# A Minibinder for a HAD-Superfamily Hydrolase

The target was a subfamily IIB hydrolase of the HAD superfamily, from Eubacteriales, or possibly one domain of it. The site comprised a helix, the loop following it and a neighbouring patch containing two phenylalanines.

Target sequence: MDFKNVIIMSDLDGTLLDDKKEISPRDMESINEFCDKGGMFTIATGRGYSMARPVAQKLKLRIPAVIFNGSAVYDFDKDEFLWQSEVTQKARDYIKLVMDRFPDVGIEVLHKHTVYVPALNDVERAHMALENVHGDVCRLDDIPHEGWLKVLFAYPEDKMPELARFIDEHCAEGTNRVLSAPFFYELLPEGVSKAYGYKQLLRVTGSEDRFTVAAGDYPNDAEMVRSADLGVAVSNAHDEVKSSADVIIGSNNEDPMTQIIDIIRKK

Starting binder, 76 residues: DDELWDEFRELLEDFDLNDMSEENEEKLREALAFLEEQLENGGISPEEFRTIMRFLKAMAKYYGIDVDFLEAFLER

Co-folded model of the target and the binder:
Amino acid sequence: MDFKNVIIMSDLDGTLLDDKKEISPRDMESINEFCDKGGMFTIATGRGYSMARPVAQKLKLRIPAVIFNGSAVYDFDKDEFLWQSEVTQKARDYIKLVMDRFPDVGIEVLHKHTVYVPALNDVERAHMALENVHGDVCRLDDIPHEGWLKVLFAYPEDKMPELARFIDEHCAEGTNRVLSAPFFYELLPEGVSKAYGYKQLLRVTGSEDRFTVAAGDYPNDAEMVRSADLGVAVSNAHDEVKSSADVIIGSNNEDPMTQIIDIIRKK
Amino acid sequence: DDELWDEFRELLEDFDLNDMSEENEEKLREALAFLEEQLENGGISPEEFRTIMRFLKAMAKYYGIDVDFLEAFLER
């Protein structure tokens, strides 16, 4: 297949990034050749702008990326949001409900380039320290009233099912909920996902007519993988992602982008 | 205490668990040694220490990161 008619969107952690959180030299070479021949390559991640920037810089991305689990299309060259959705205004009341029922919950509110932390717990502290999150610990009332990109609830993995059930029962209206990691349950704008973010990226880049490729490993990738013209799962992926894929390739440690690009070349 | 957490974060300046280079492995080792000292001195509770270790272990597993070099800390 001619690369000029193809766009690839890859998840980061557990897909593009190997176990050392690096992109293999082989994959870098394959991605660069693909892009030099007119292909479009980008990423879809749960990470925010600051955590995604090092990878975007290493890739020297030529087009925007999907960040915040699909809530934004972000241009790292211009340092701007090309498209974003906003969580429902009801989320402020939802936070109050959750804080009342789970007084030991950690909470982040993402507003553009600022992370506000209206509720601090040890999981949130560990998250901030170990994942390079610069949160502004503050009162809920001090957070801007509008422009919320997402709400993240941080809670111990073994207690997360109880928290998630409460949120699904009492905080569902106007929200899409995502378990983005074992310790994190998120409120996103309604109808937003990595799949939706991919669709928005195609629209803002004028790429809607391209053959779409999507690769992932975790359940929040499943819809994106299922919806692409070529859905790809790495061998280390969860069963839901594998069952959603058209093709299963090697692991994130086995040059996954090179394998995908080879498949595209042969179509 | 906030001062303890501020020092822990300083030791992890520009650290990211999702980017485990040799430099970041050493930063993590140094920061965890600091927390272990604080645990021994009563600067943090055993439960706070265990929460950090459980987070580290679970997220490393989730990200597919090898943290065997920290085995001594992970078993506390």
């Amino acid at each position: 297949m001619d690369f000029k008619n193809v766009i690839i969107m890859s998840d980061l952690d557990g897909t593009l990034l190997d176990d050392k959180k690096e992109i293999s030299p082989r994959d870098m070479e394959s991605i660069n050749e693909f892009c030099d021949k007119g292909g479009m390559f980008t990423i879809a991640t749960g990470r925010g702008y600051s955590m995604a920037r090092p990878v975007a810089q290493k890739l020297k991305l030529r087009i925007p990326a999907v960040i915040f689990n699909g809530s934004a299309v972000y241009d790292f060259d211009k340092d701007e949001f090309l498209w974003q959705s906003e969580v429902t205004q009801k989320a402020r009341d939802y936070i109050k409900l959750v804080m009342d029922r789970f007084p030991d919950v950690g909470i982040e509110v993402l507003h553009k380039h600022t992370v506000y932390v209206p509720a601090l717990n040890d999981v949130e502290r560990a998250h901030m320290a170990l994942e390079n999150v610069h949160g502004d610990v503050c009162r809920l009332d001090d957070i801007p009233h509008e422009g919320w990109l997402k709400v993240l609830f941080a809670y111990p993995e073994d207690k997360m099912p109880e928290l998630a059930r409460f949120i699904d029962e009492h905080c569902a209206e106007g929200t899409n909920r995502v378990l983005s990691a074992p310790f994190f349950y998120e409120l996103l704008p309604e109808g937003v996902s990595k799949a939706y973010g991919y669709k928005q990226l195609l629209r803002v880049t004028g790429s809607e007519d391209r053959f779409t490729v999507a690769a992932g490993d975790y359940p929040n990738d499943a819809e994106m993988v299922r919806s692409a013209d070529l859905g790809v799962a790495v061998s280390n992926a969860h069963d839901e992602v594998k069952s959603s894929a058209d093709v299963i390739i090697g692991s994130n440690n086995e040059d996954p982008m090179t394998q995908i690009i080879d498949i595209i070349r042969k179509k | 205490d906030d001062e303890l957490w501020d020092e822990f974060r300083e030791l992890l300046e520009d650290f990211d668990l999702n980017d485990m280079s040799e430099e970041n492995e050493e930063k993590l080792r140094e920061a965890l040694a600091f927390l272990e000292e604080q645990l021994e001195n009563g600067g943090i509770s055993p439960e706070e220490f265990r929460t950090i270790m459980r987070f580290l272990k679970a997220m490393a597993k989730y990200y597919g990161i090898d943290v065997d070099f920290l085995e001594a800390f992970l078993e506390r």

The binder met this site with its first helix, the loop after it and its third helix. All structures and effects described here were computed, not measured. A script chose the substitutions, and each candidate was built from the running best and compared with it.

## The hydrophobic face and the binder's loop

Owing to F8W and F55L together, the predicted complex weakened greatly. Binder F8 had rested on target A129, while F55, in the third helix, had lain among target A126, H127, L130, E131, F183 and F184. The candidate could not be placed reliably. Tryptophan may have crowded the target helix, or leucine underfilled the space, but the pair left the cause unresolved.

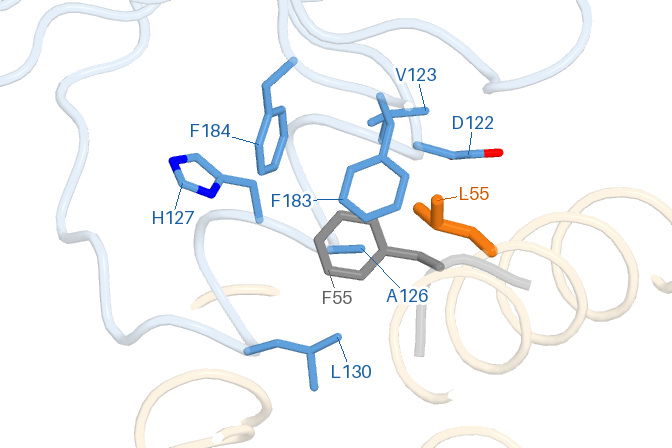
F55L near target A126, H127, L130, F183 and F184, with the old side chain gray, the new one orange and target residues blue. Throughout, dashed lines are the polar contacts of just the one model drawn; only those that persist from model to model count as bonds in the text.

The expected effect of F15I on affinity was strongly detrimental. F15, in the binder's loop, had leaned against target L130, and no dependable pose emerged with isoleucine. Hydrophobicity alone was apparently insufficient, perhaps because a shorter, branched side chain could not replace the flat ring.

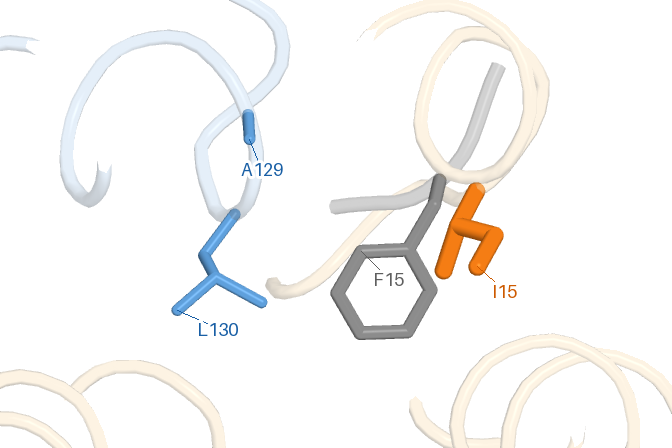
F15I beside target A129 and L130, with the variant laid onto the earlier pose.

Introduced into the same loop, L17V was a setback for predicted binding. Binder L17 had formed a backbone-to-backbone hydrogen bond with target L130, whereas the valine candidate's position was uncertain. Valine has the same backbone groups, so any effect on that bond was probably indirect, with branching near the main chain altering the loop's shape.

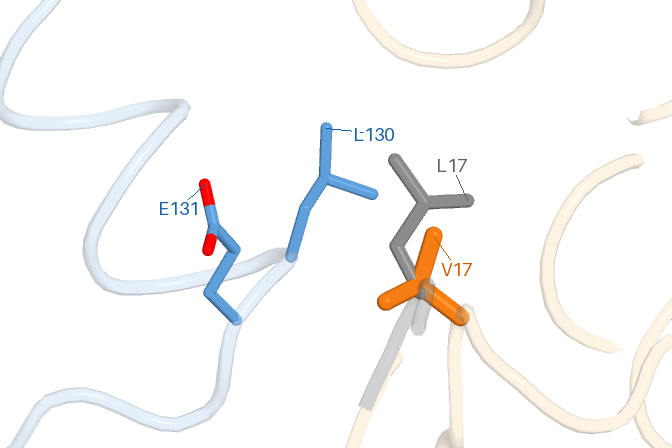
L17V beside target L130 and E131.

With D14Y and R54Y, binding would probably have been severely compromised. Binder D14 had only grazed target N132, and R54 had only grazed target F183. The double tyrosine candidate found no convincing placement, a result those faint contacts did not explain.

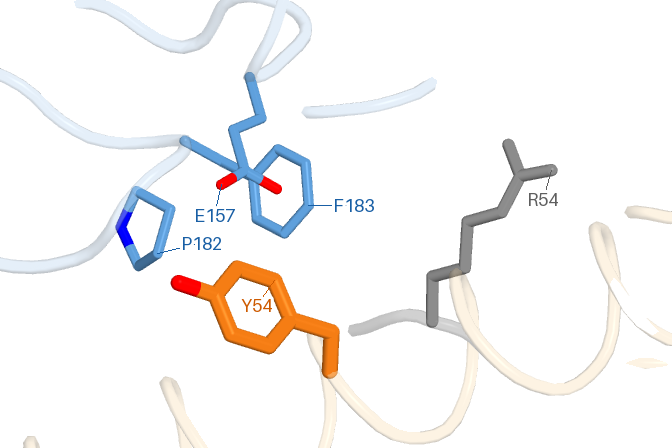
R54Y near target E157, P182 and F183.

## Around target E131 and A129

What M59Q did to predicted binding was strengthen it. In the binder's third helix, methionine had touched target A181. Glutamine instead hydrogen-bonded to target E131, and binder W5 gained contact with target A126. An amide can donate a hydrogen bond to a carboxylate, as methionine cannot, which plausibly suited this polar spot. The candidate became the running best, and Q59 was carried forward.

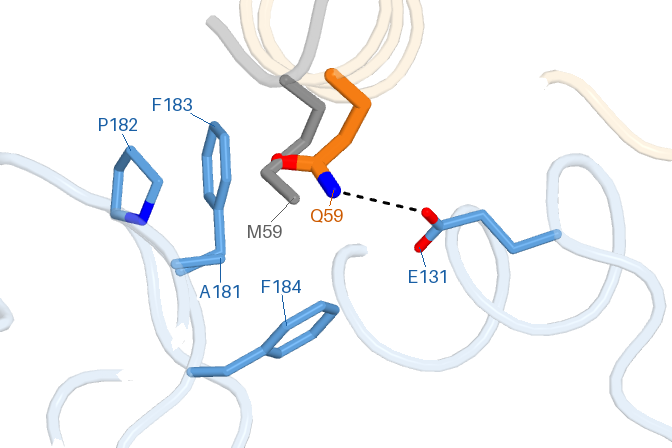
M59Q among target E131, A181, F183 and F184.

Owing to R9L, the modelled complex became much weaker. R9, in the binder's first helix, had lain against target A129, and leucine left the binding arrangement unresolved. Arginine's long chain may have covered that alanine while keeping a charged tip in water, a combination leucine could not offer.

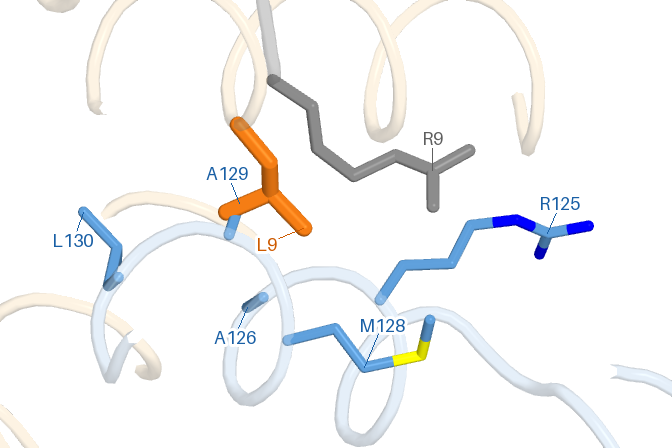
R9L near target R125, M128 and A129, with the variant laid onto the earlier pose.

The computed effect of L17V, now alongside Q59, was strongly detrimental. The running best still had the backbone bond between binder L17 and target L130, and valine again gave no trustworthy pose. The gain at position 59 had not made the loop tolerant of this substitution.

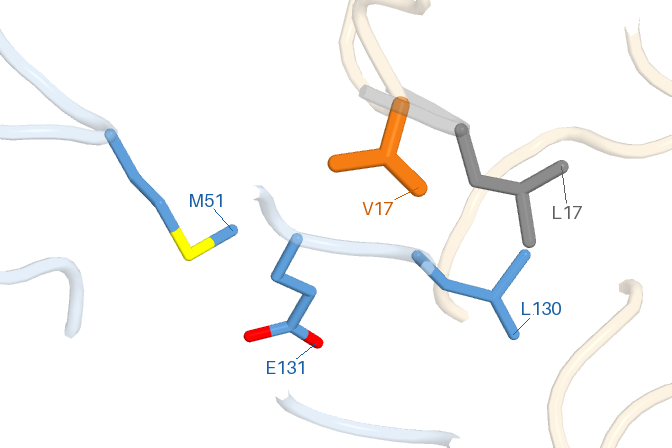
L17V near target M51, L130 and E131.

In the binder's first helix, L12E was a major setback for predicted binding. Leucine had covered target A129, and the glutamate candidate could not be docked with confidence. Pressing a carboxylate against a methyl group would shed water without supplying a polar partner, a likely cost here.

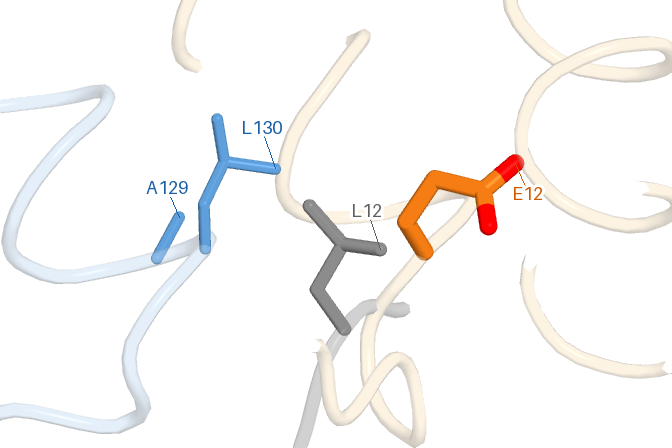
L12E beside target A129 and L130.

## Near target D122 and R125

Had E48D and F55L been made together, binding would probably have suffered greatly. Binder E48 had sat near the like-charged target D122, while aspartate made no persistent contact. L55 reached only target D122 and V123, giving up the ring's contacts with A126, H127, L130, E131, F183 and F184.

The binder shifted. Its W5 gained a hydrogen bond to target D122, E13 a backbone hydrogen bond to target N132, and L17 contact with target E131. However, the backbone bond from L17 to target L130 disappeared, as did the contacts of binder D16 with target N132 and binder T51 with target D122. Losing the ring seemed the likelier cause, although it was not tested alone.

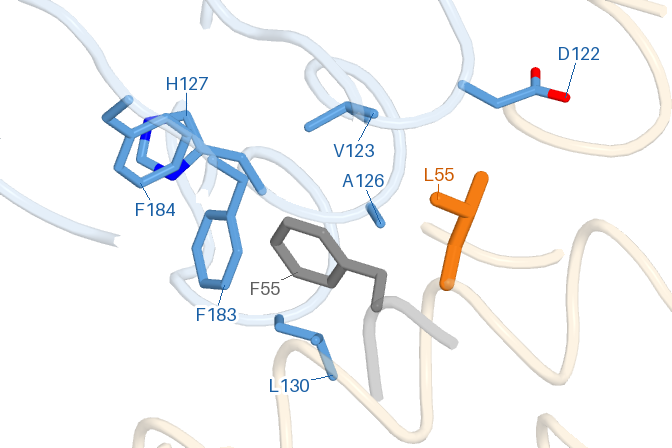
F55L with target D122, V123, A126, L130, F183 and F184.

D2N left predicted binding about as it was. Near the binder's N terminus, D2 had formed a salt bridge with target R125, which asparagine merely brushed. Such a peripheral, probably water-exposed ion pair seemed to contribute little. The running best was retained.

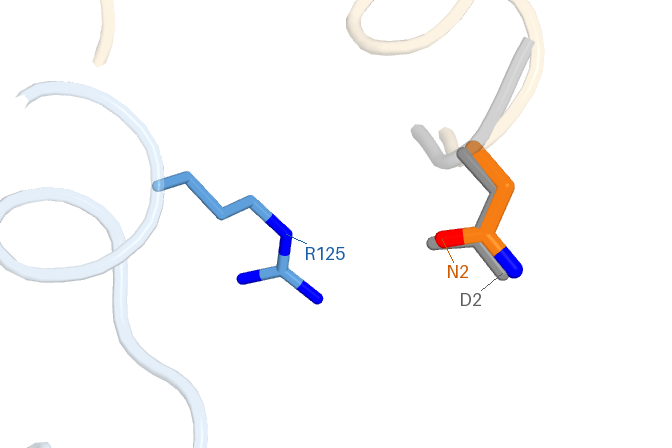
D2N beside target R125.

## Target L130 and the phenylalanine patch

Owing to F55M and Q59H, the computed complex weakened sharply. The candidate replaced both the binder's central ring and its glutamine bonded to target E131, and had no reliable pose. Flexible methionine may have filled the space poorly, or histidine missed the hydrogen bond, but their effects could not be separated.

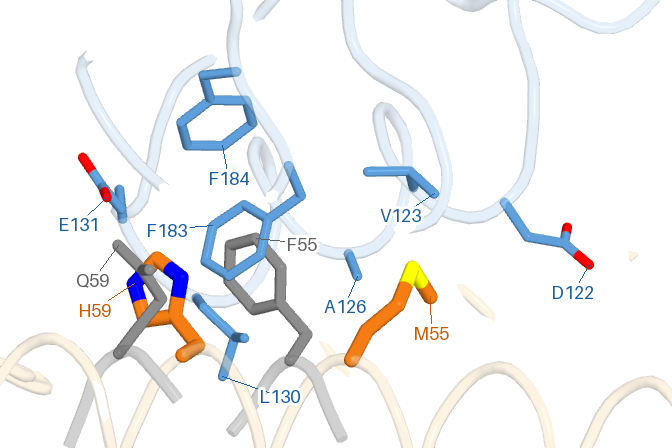
F55M and Q59H near target A126, L130, E131, F183 and F184.

The expected effect of L12Y on affinity was strongly detrimental. Binder L12 had fitted against target A129, whereas tyrosine yielded no credible placement. Together with the glutamate result, this suggested a close-fitting, nonpolar spot with little tolerance for charge or bulk.

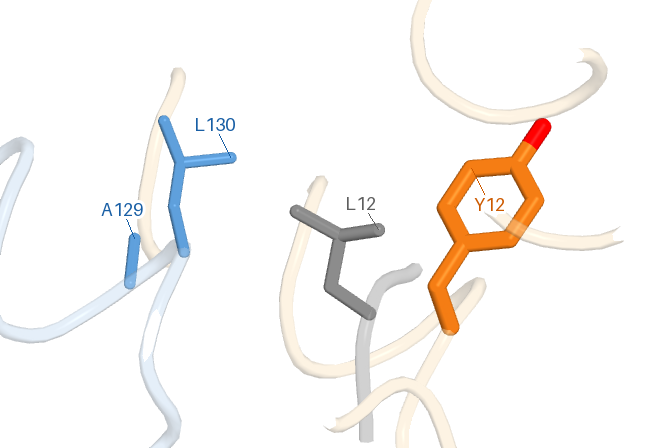
L12Y beside target A129 and L130.

Introduced into the running best, Q59W was a setback for predicted binding. Tryptophan kept a hydrogen bond to target E131 and added contact with target L130 and F183. Elsewhere, binder L12 reached target L130, L17 reached target E131, and R54 formed a salt bridge with target D158. Yet the same contacts of binder D16, L17 and T51 that had vanished with E48D and F55L were lost again, including the backbone bond. The large indole may have nudged the binder out of its better fit.

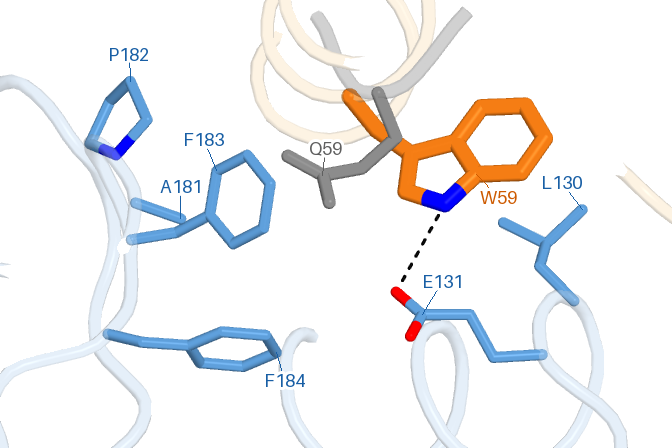
Q59W among target L130, E131, F183 and F184.

## The start of the target helix

With T51A, binding would probably have been badly compromised. T51, in the binder's third helix, had nestled against target D122 and V123, and the alanine candidate's placement was uncertain. A lone methyl group was presumably too small to fill that space.

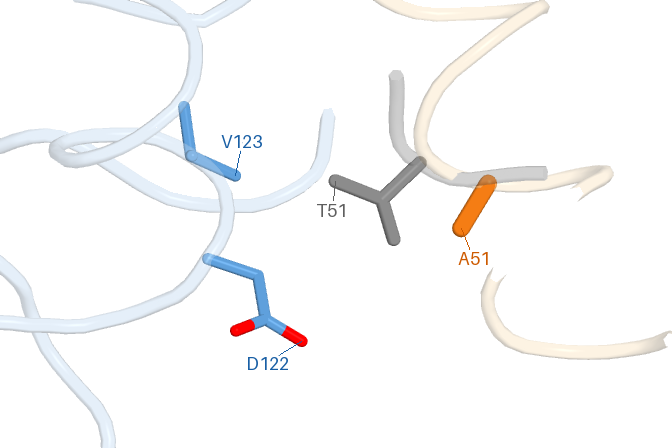
T51A beside target D122 and V123, with the variant laid onto the earlier pose.

What L4F and E48R together did to predicted binding was strengthen it. Binder position 4 had no lasting target contact with either side chain. At position 48, arginine lay against target D122 and formed a salt bridge, replacing the like-charge pairing. Binder W5 also gained a hydrogen bond to target D122, L12 reached target L130, and F15 made a backbone-to-backbone hydrogen bond with target N132. The charge reversal offered the clearer explanation, but neither substitution was isolated. Both were kept.

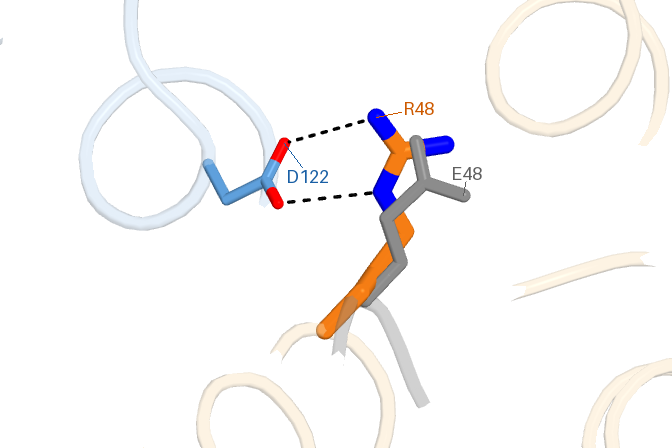
E48R beside target D122.

## What the target wants from a binder

The best design overall carried L4F, E48R and M59Q. Its interface was modelled with confidence, and its predicted binding was far better than that of the starting binder.

Final sequence: DDEFWDEFRELLEDFDLNDMSEENEEKLREALAFLEEQLENGGISPERFRTIMRFLKAQAKYYGIDVDFLEAFLER

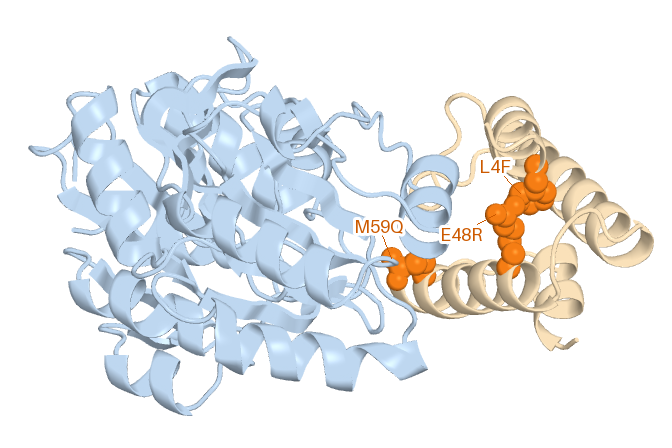
The final complex, with the target pale blue, the binder pale orange and the side chains that differ from the start as orange spheres.

The predictions favored a close-fitting hydrophobic centre. Binder F55 lay between the target helix and target F183 and F184, and every candidate replacing it fared much worse, although always with a second substitution. Around target A129 and L130, the preferred binder residues were a long arginine at 9, a moderately sized leucine at 12, an aromatic ring at 15, and leucine over valine at 17, where the loop paired with the target backbone. Threonine at 51 suited target D122 and V123 better than alanine did.

At the acidic edges, the predictions favored a slim hydrogen-bond donor at binder position 59 for target E131 and, less certainly, a positive charge at 48 for target D122. The salt bridge from binder position 2 appeared dispensable. They argued against charge or bulk at 12, shortened side chains at the snug contacts, and large residues that added contacts at the expense of the loop's backbone bond.